Reading a minibinder interface on a DUF904 protein

The binder covers a long, mostly helical surface of a DUF904 domain-containing protein from Croceicoccus. Leucines and methionines make up much of this surface, with charged and polar side chains among them. The binder, 90 residues long, meets it with three helices.

Target sequence: MAKTERLEMEGALDRLEAMLERLEKAVVQPNPAVSELKTLKVAHEAMRQKVGHALADLDVLLEEFGSHG

Starting binder sequence: SSNLSRSETSQHFLNIINLLIDAQGAAIEGLQEAGGGAEARLARRQADAVIRMSKLAIQIAKSNAAGDKKRTYELAKEMKKIALEYAKSL

A model of the two together, with the target as the first chain:
């Protein structure tokens, strides 16, 4: 069980890091984008929702991390 | 104060990682769809926030594995600060 959780966490961190590299490259390289405001608003809202959902998990972790302070 | 098991703590952190992967995808899409000017600046601001949070997640994983509870807490607080700024969409 602990070994399985560690493997799952390591895999998730690998995927996070791989996608992070893609995002960092996308920021610095010009891209001939389709300028469509509606689609940009959808992407922004999706990002905002994902970050907002992470706040609930962050609050729980902060309480746990701080309980031994 | 929370009294979570190690499995429950790991699951909450895993949830954050998966949400950040989704946010990275949304940020890439936003960069691809942005034209110029204000749209490009918004897409870049969005991407920068996700990059910062993703790097913090990696640092949290390392500090937590090292048993450095104080540093882990400080890093999580910084991530929350960034998340609050961008989740509210001002």
């Amino acid at each position: 069980m602990a070994k399985t959780e560690r493997l799952e966490m390591e895999g998730a961190l690998d995927r996070l890091e791989a996608m992070l590299e893609r995002l960092e490259k996308a920021v610095v390289q010009p891209n001939p984008a389709v300028s469509e405001l509606k689609t940009l608003k959808v992407a922004h809202e999706a990002m905002r929702q994902k970050v907002g959902h992470a706040l609930a998990d962050l609050d729980v972790l902060l309480e746990e991390f701080g309980s031994h302070g | 104060s929370s009294n979570l098991s190690r499995s429950e703590t790991s699951q909450h952190f895993l949830n954050i990682i998966n949400l950040l992967i989704d946010a990275q995808g949304a940020a890439i899409e936003g960069l691809q769809e942005a034209g110029g000017g204000a749209e490009a600046r918004l897409a870049r601001r969005q991407a920068d926030a996700v990059i910062r949070m993703s790097k913090l997640a990696i640092q949290i994983a390392k500090s937590n594995a090292a048993g450095d509870k104080k540093r882990t807490y400080e890093l999580a607080k910084e991530m929350k600060k960034i998340a609050l700024e961008y989740a509210k969409s001002l």

All structures and outcomes here are computed, and none is measured in an assay. Each step makes one or two substitutions in the incumbent, the best design so far, and is judged against it.

Step 1 is E39L/K69A. Binder E39, in helix 2, hydrogen-bonds to target S35 and rests against L40, while binder K69, in helix 3, grazes target H68. The pair is predicted to be harmless, and the starting design remains the incumbent. The leucine keeps the contact with target L40, and binder A34 picks up a backbone hydrogen bond to target S35, perhaps making up for the lost one.

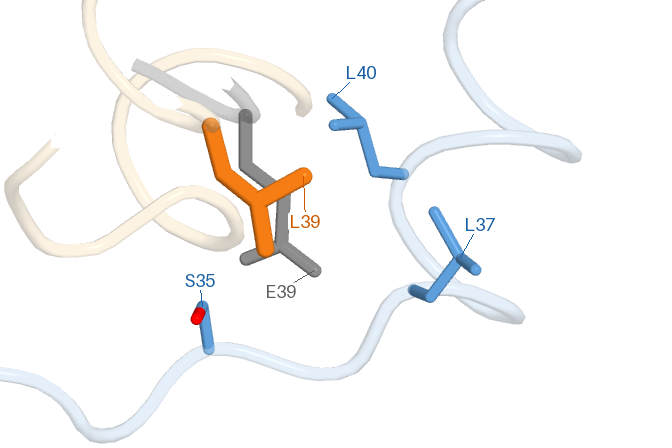
E39L beside target S35, L37 and L40, with the old side chain in gray, the new one in orange and the target residues in blue. Here and below, any dashes link polar atoms that lie close in one sampled model; the text follows the consensus of the predictions, so the two can differ.

Step 2, Y73F/L84W, alters helix 3, where binder Y73 lies against target L62, F65 and G66, and binder L84 against target L55. Predicted binding is about the same, so neither is kept. Both new rings retain those partners, suggesting that the tyrosine hydroxyl is dispensable and extra bulk at position 84 adds little.

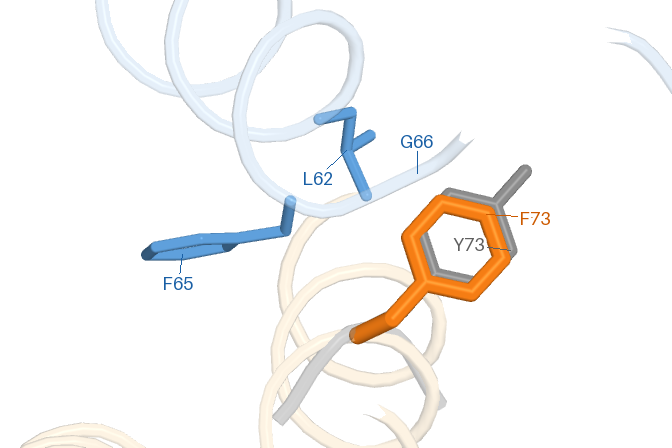
Y73F with target L62, F65 and G66.

Step 3, L84S, replaces that same leucine on target L55 with a small polar residue. It is predicted to be harmless, and the incumbent stands. The serine hardly reaches target L55, so this contact probably contributes little.

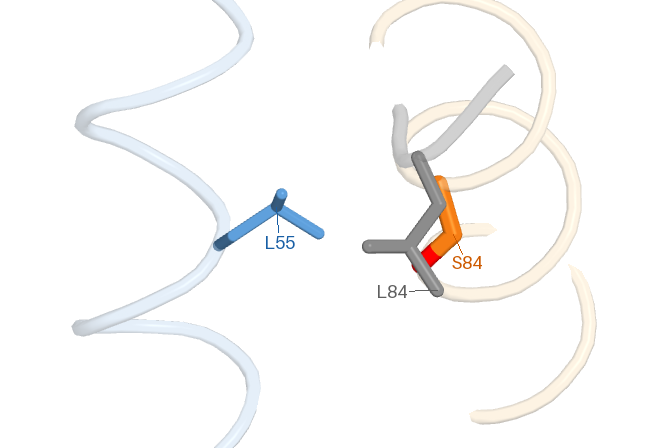
L84S next to target L55.

Step 4 is L19F, in helix 1, where the leucine touches target K50, H53 and A54. The variant is predicted to bind more tightly and becomes the incumbent. The phenylalanine keeps target K50 and A54, leaves H53, and reaches M47 and V51. The larger ring probably covers this hydrophobic patch more fully. Nearby, binder A23 takes over from binder A26 against target M47.

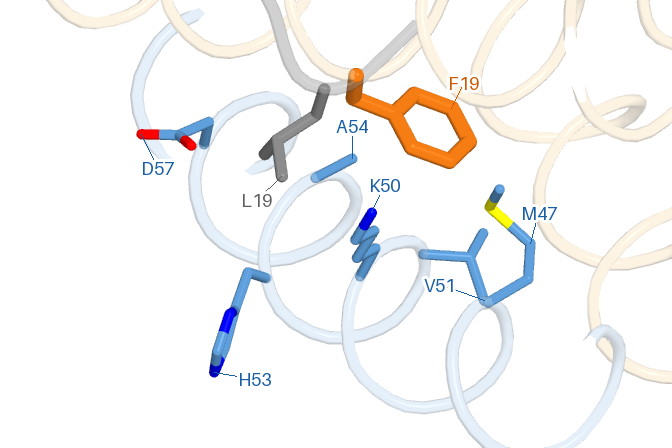
L19F among target M47, K50, V51, H53, A54 and D57.

Step 5 is K69I/K80W. In this incumbent, binder K69 rests on target H68, and binder K80 forms a salt bridge with target D59 while touching L62. The prediction is essentially unchanged, and both lysines stay. The isoleucine meets target F65, and the tryptophan covers target L58 and L62 and hydrogen-bonds to D59. These additions may simply balance the loss of the salt bridge and some packing elsewhere.

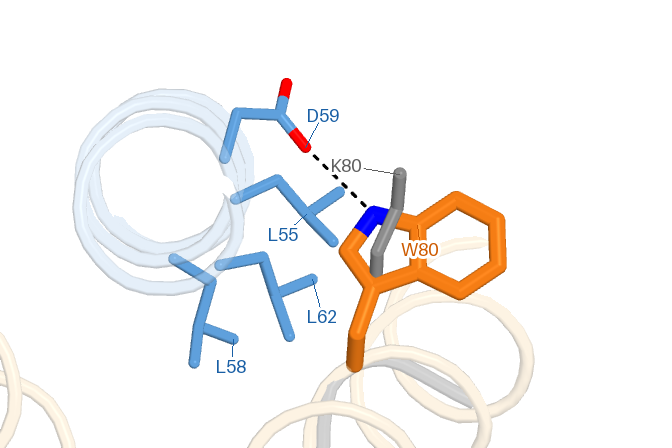
K80W with target L55, L58, D59 and L62.

Step 6, K69H/M79L, changes the lysine on target H68 and a helix 3 methionine on target L58. It is predicted to be harmless and is not carried forward. The histidine finds no lasting partner, while the leucine still meets target L58. Position 69 appears unimportant, and either hydrophobic side chain seems to serve at 79.

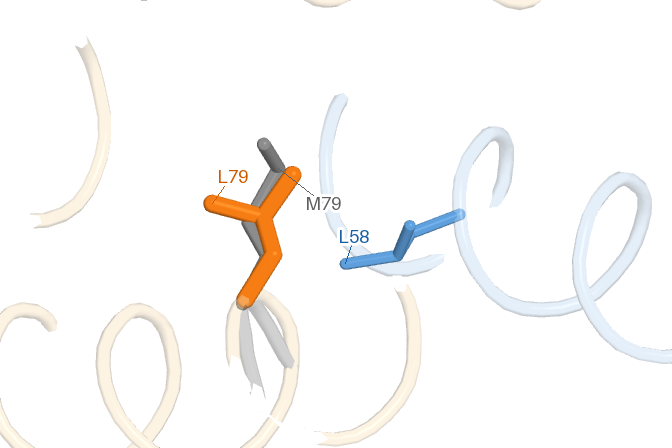
M79L beside target L58.

Step 7 is F13V, at a helix 1 residue that touches both target M9 and L61. The result is a predicted loss, and the incumbent stays. Valine reaches the same partners, but binder I16 loses target L61 and binder F19 slips off target M47 and V51. A much smaller side chain may let the helix settle differently, disturbing packing farther along.

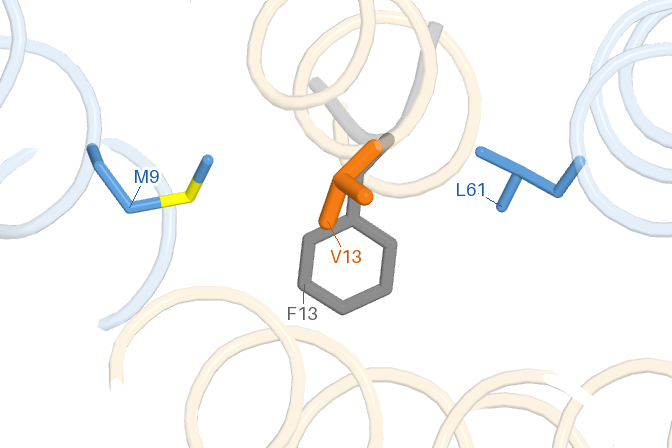
F13V with target M9 and L61.

Step 8, L42V/A61S, lies in helix 2. Binder L42 only brushes target H44, and binder A61 sits against target L13. There is no predicted gain or loss, so the incumbent is unchanged. The serine is small enough to keep alanine's contact, and the valine has no regular partner. Binder Q46 loses its hydrogen bond to target H44, apparently at little cost.

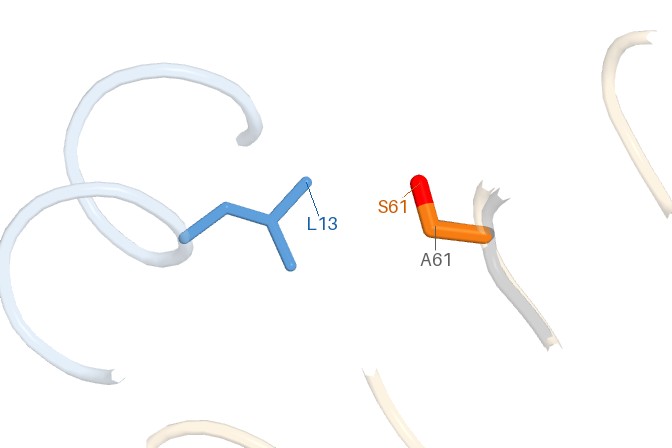
A61S next to target L13.

Step 9 is S2L, in the binder's N-terminal loop, where the serine currently has no stable contact with the target. It is predicted to be harmless and is set aside. The leucine finds no partner either, which probably explains the indifference.

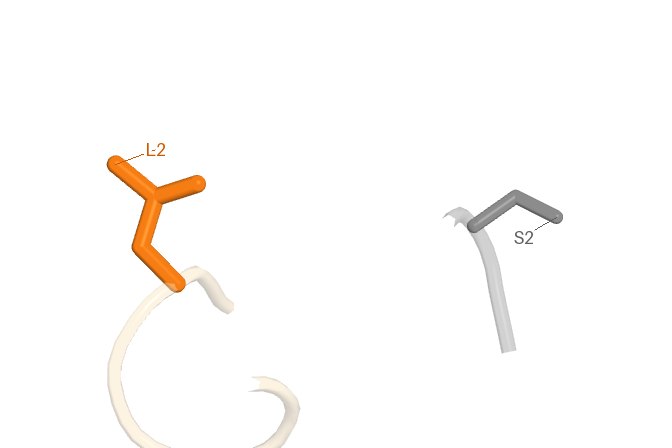
S2L with the old binder overlaid on the new pose and no target residue near enough to draw.

Step 10 is F19L/Q32K. Binder F19 covers target M47, K50, V51 and A54, while binder Q32, late in helix 1, skims target P32 and A33. The variant is predicted to bind more weakly and is dropped. The leucine returns to target K50, H53 and A54, and the lysine only grazes target N31. This mirrors step 4, so losing the ring is the likelier cause.

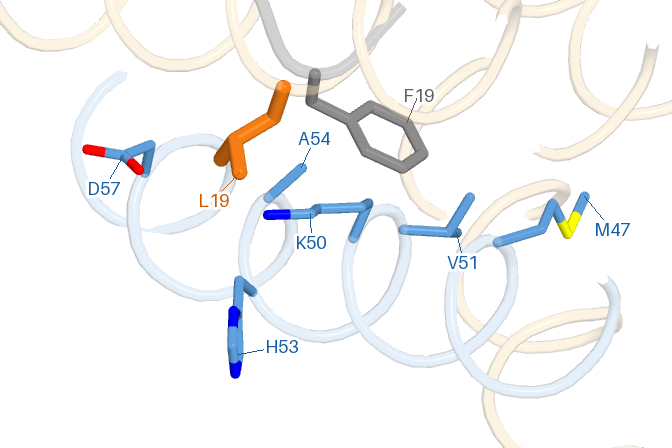
F19L among target M47, K50, V51, H53, A54 and D57.

Step 11 is F13I/Q46R. Binder F13 contacts target M9 and L61, and binder Q46, in helix 2, hydrogen-bonds to target H44. The pair is predicted to be helpful, and both enter the incumbent. The isoleucine keeps the phenylalanine's partners, while the arginine both hydrogen-bonds to target H44 and lies against it. Its longer side chain may fit the histidine better, though this step alone cannot divide the credit.

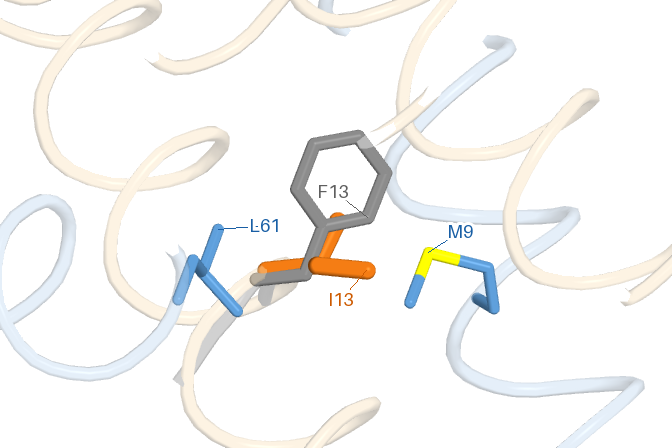
F13I with target M9 and L61.

Step 12, R46Q, reverts the arginine on target H44 while leaving binder I13 in place. The predicted loss is large, so the arginine stays. Glutamine still bonds to and touches target H44, and even reaches M47, so local contacts do not explain the drop. Farther away, binder F19 loses target M47 and V51, hinting that arginine supports the wider arrangement. Q46R is thus the probable source of the predicted gain in step 11.

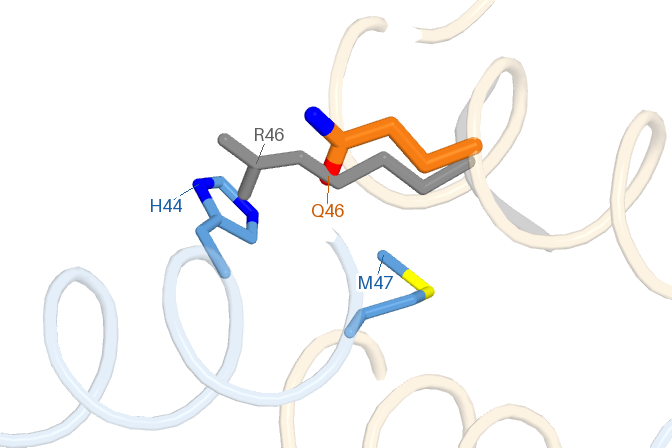
R46Q beside target H44 and M47.

Step 13 is I51W/Y86M. Binder I51, in helix 2, nestles against target L20, L23 and E24, and binder Y86, in helix 3, against target M47 and V51. The variant is predicted to bind far more weakly and is discarded. Both new residues keep those partners, and the tryptophan adds a hydrogen bond to target E24. However, binder F19 again leaves target M47 and V51, and binder Q24 loses its bond to the backbone of target L16. Crowding by the tryptophan or removal of the tyrosine ring could be responsible.

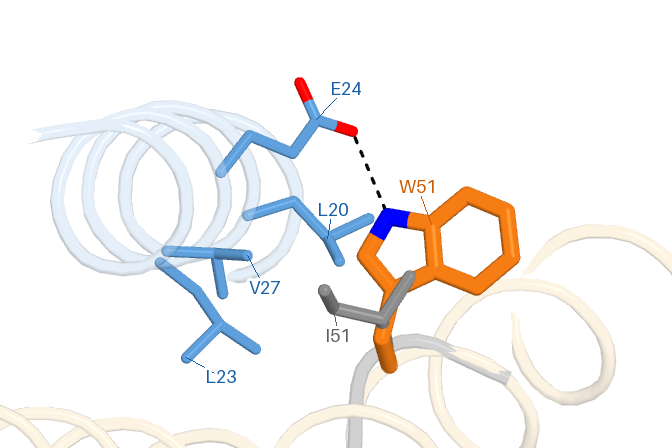
I51W with target L20, L23, E24 and V27.

Step 14 is S1Q/L31F. Binder S1 lightly touches target H68, and binder L31, in helix 1, rests on target A26 and V27. The pair is predicted to be harmful and is not kept. The glutamine skims target S67, and the phenylalanine has the same partners as the leucine. The contacts offer no clear explanation, although a rigid ring might fit less well here.

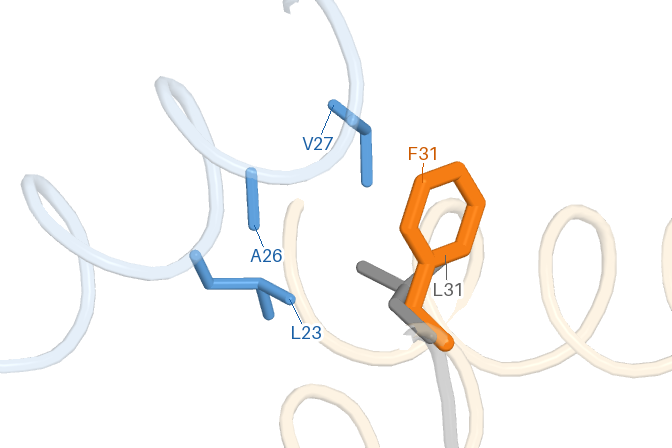
L31F near target L23, A26 and V27.

Step 15 is L20I/A34I. Binder L20, in helix 1, is just within reach of target L16, and binder A34, in a loop, has no consistent partner. Predicted binding hardly moves, and the incumbent stands. Binder I20 settles on target L16 and binder I34 brushes target V34, but binder Q24 loses target L20 and L23. These small changes may cancel.

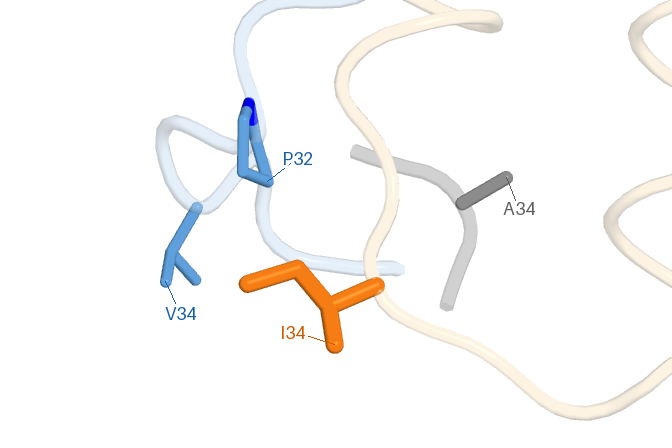
A34I near target P32 and V34, with the old binder overlaid on the new pose.

Step 16 is A23L/R46Q. Binder A23, in helix 1, makes marginal contact with target M47, and binder R46 bonds to and lies along target H44. The outcome is a predicted loss, and neither is kept. The leucine now presses on target M47, but binder F19 loses that residue and the glutamine has no lasting contact. Given step 12, the missing arginine is the likely cause, and the milder loss here hints that the leucine partly compensates.

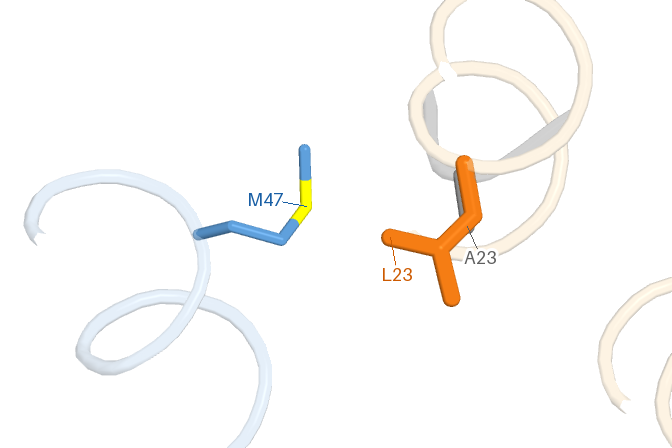
A23L beside target M47.

Step 17, L14K/Q24R, alters helix 1. Binder L14 touches target E8 and M9, while binder Q24 hydrogen-bonds to the backbone of target L16 and lies against M19, L20 and L23. The pair is predicted to be very harmful, and the incumbent stays. The lysine keeps target M9 and forms a salt bridge with E8. The arginine touches target M19 and L23 but lacks the backbone bond and comes up against target R22. Repulsion between these positive charges is a plausible cause, though the lysine may share the blame.

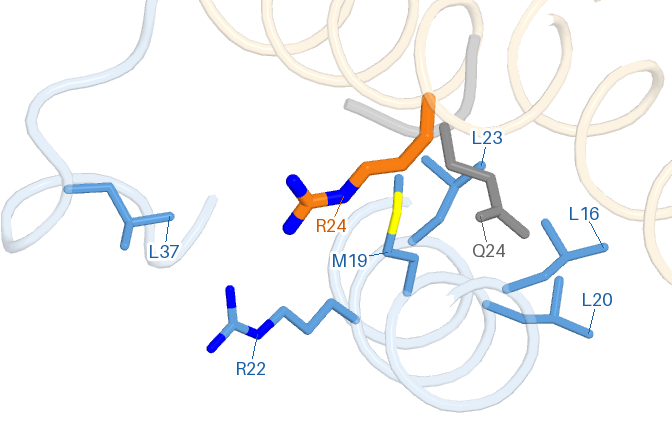
Q24R among target L16, M19, L20, R22, L23 and L37.

Step 18 is S2L/Q24A. In this incumbent, binder S2 touches and hydrogen-bonds to target E64, and binder Q24 engages target L16, M19, L20 and L23. The variant is predicted to bind more tightly and becomes the incumbent. The alanine touches only target M19. The leucine lies against target V60 and E63, and the binder's first three residues make backbone hydrogen bonds with target E63 and E64. A better-anchored terminus may help, as may removing a polar amide from hydrophobic surroundings. S2L alone is neutral in step 9, which points toward Q24A, but that is a different background in which the leucine has no partner.

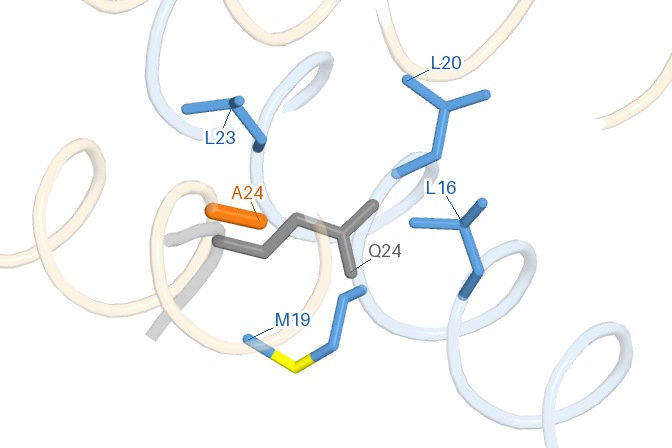
Q24A with target L16, M19, L20 and L23.

The best design overall carries S2L/F13I/L19F/Q24A/Q46R and is predicted to bind far more tightly than the start, with a confidently modelled interface.

Final binder sequence: SLNLSRSETSQHILNIINFLIDAAGAAIEGLQEAGGGAEARLARRRADAVIRMSKLAIQIAKSNAAGDKKRTYELAKEMKKIALEYAKSL

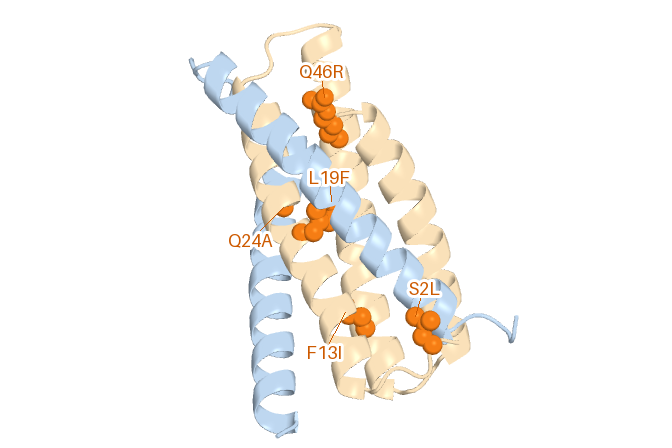
The whole final complex, with the target in pale blue, the binder in pale orange and the side chains that differ from the start as orange spheres.

Against this target, the predictions most clearly favor phenylalanine at binder position 19, reaching target M47 and V51, and arginine at binder position 46, against target H44. Several predicted losses coincide with that phenylalanine slipping off its patch, so it is worth checking even after distant substitutions. Binder position 13 appears to need a hydrophobic side chain larger than valine for target M9 and L61, although isoleucine fares well only alongside binder R46. Alanine at binder position 24 and leucine at 2 are favored as a pair.

Binder positions 39, 69, 79, 80 and 84 tolerate the replacements tried. The predictions argue against a positive charge near target R22, larger aromatics at binder positions 31 and 51, and loss of the ring at 86, though each warning comes from a paired substitution. They favor well-fitted hydrophobic packing along the target's helices, and an added hydrogen bond or salt bridge does not by itself promise a gain.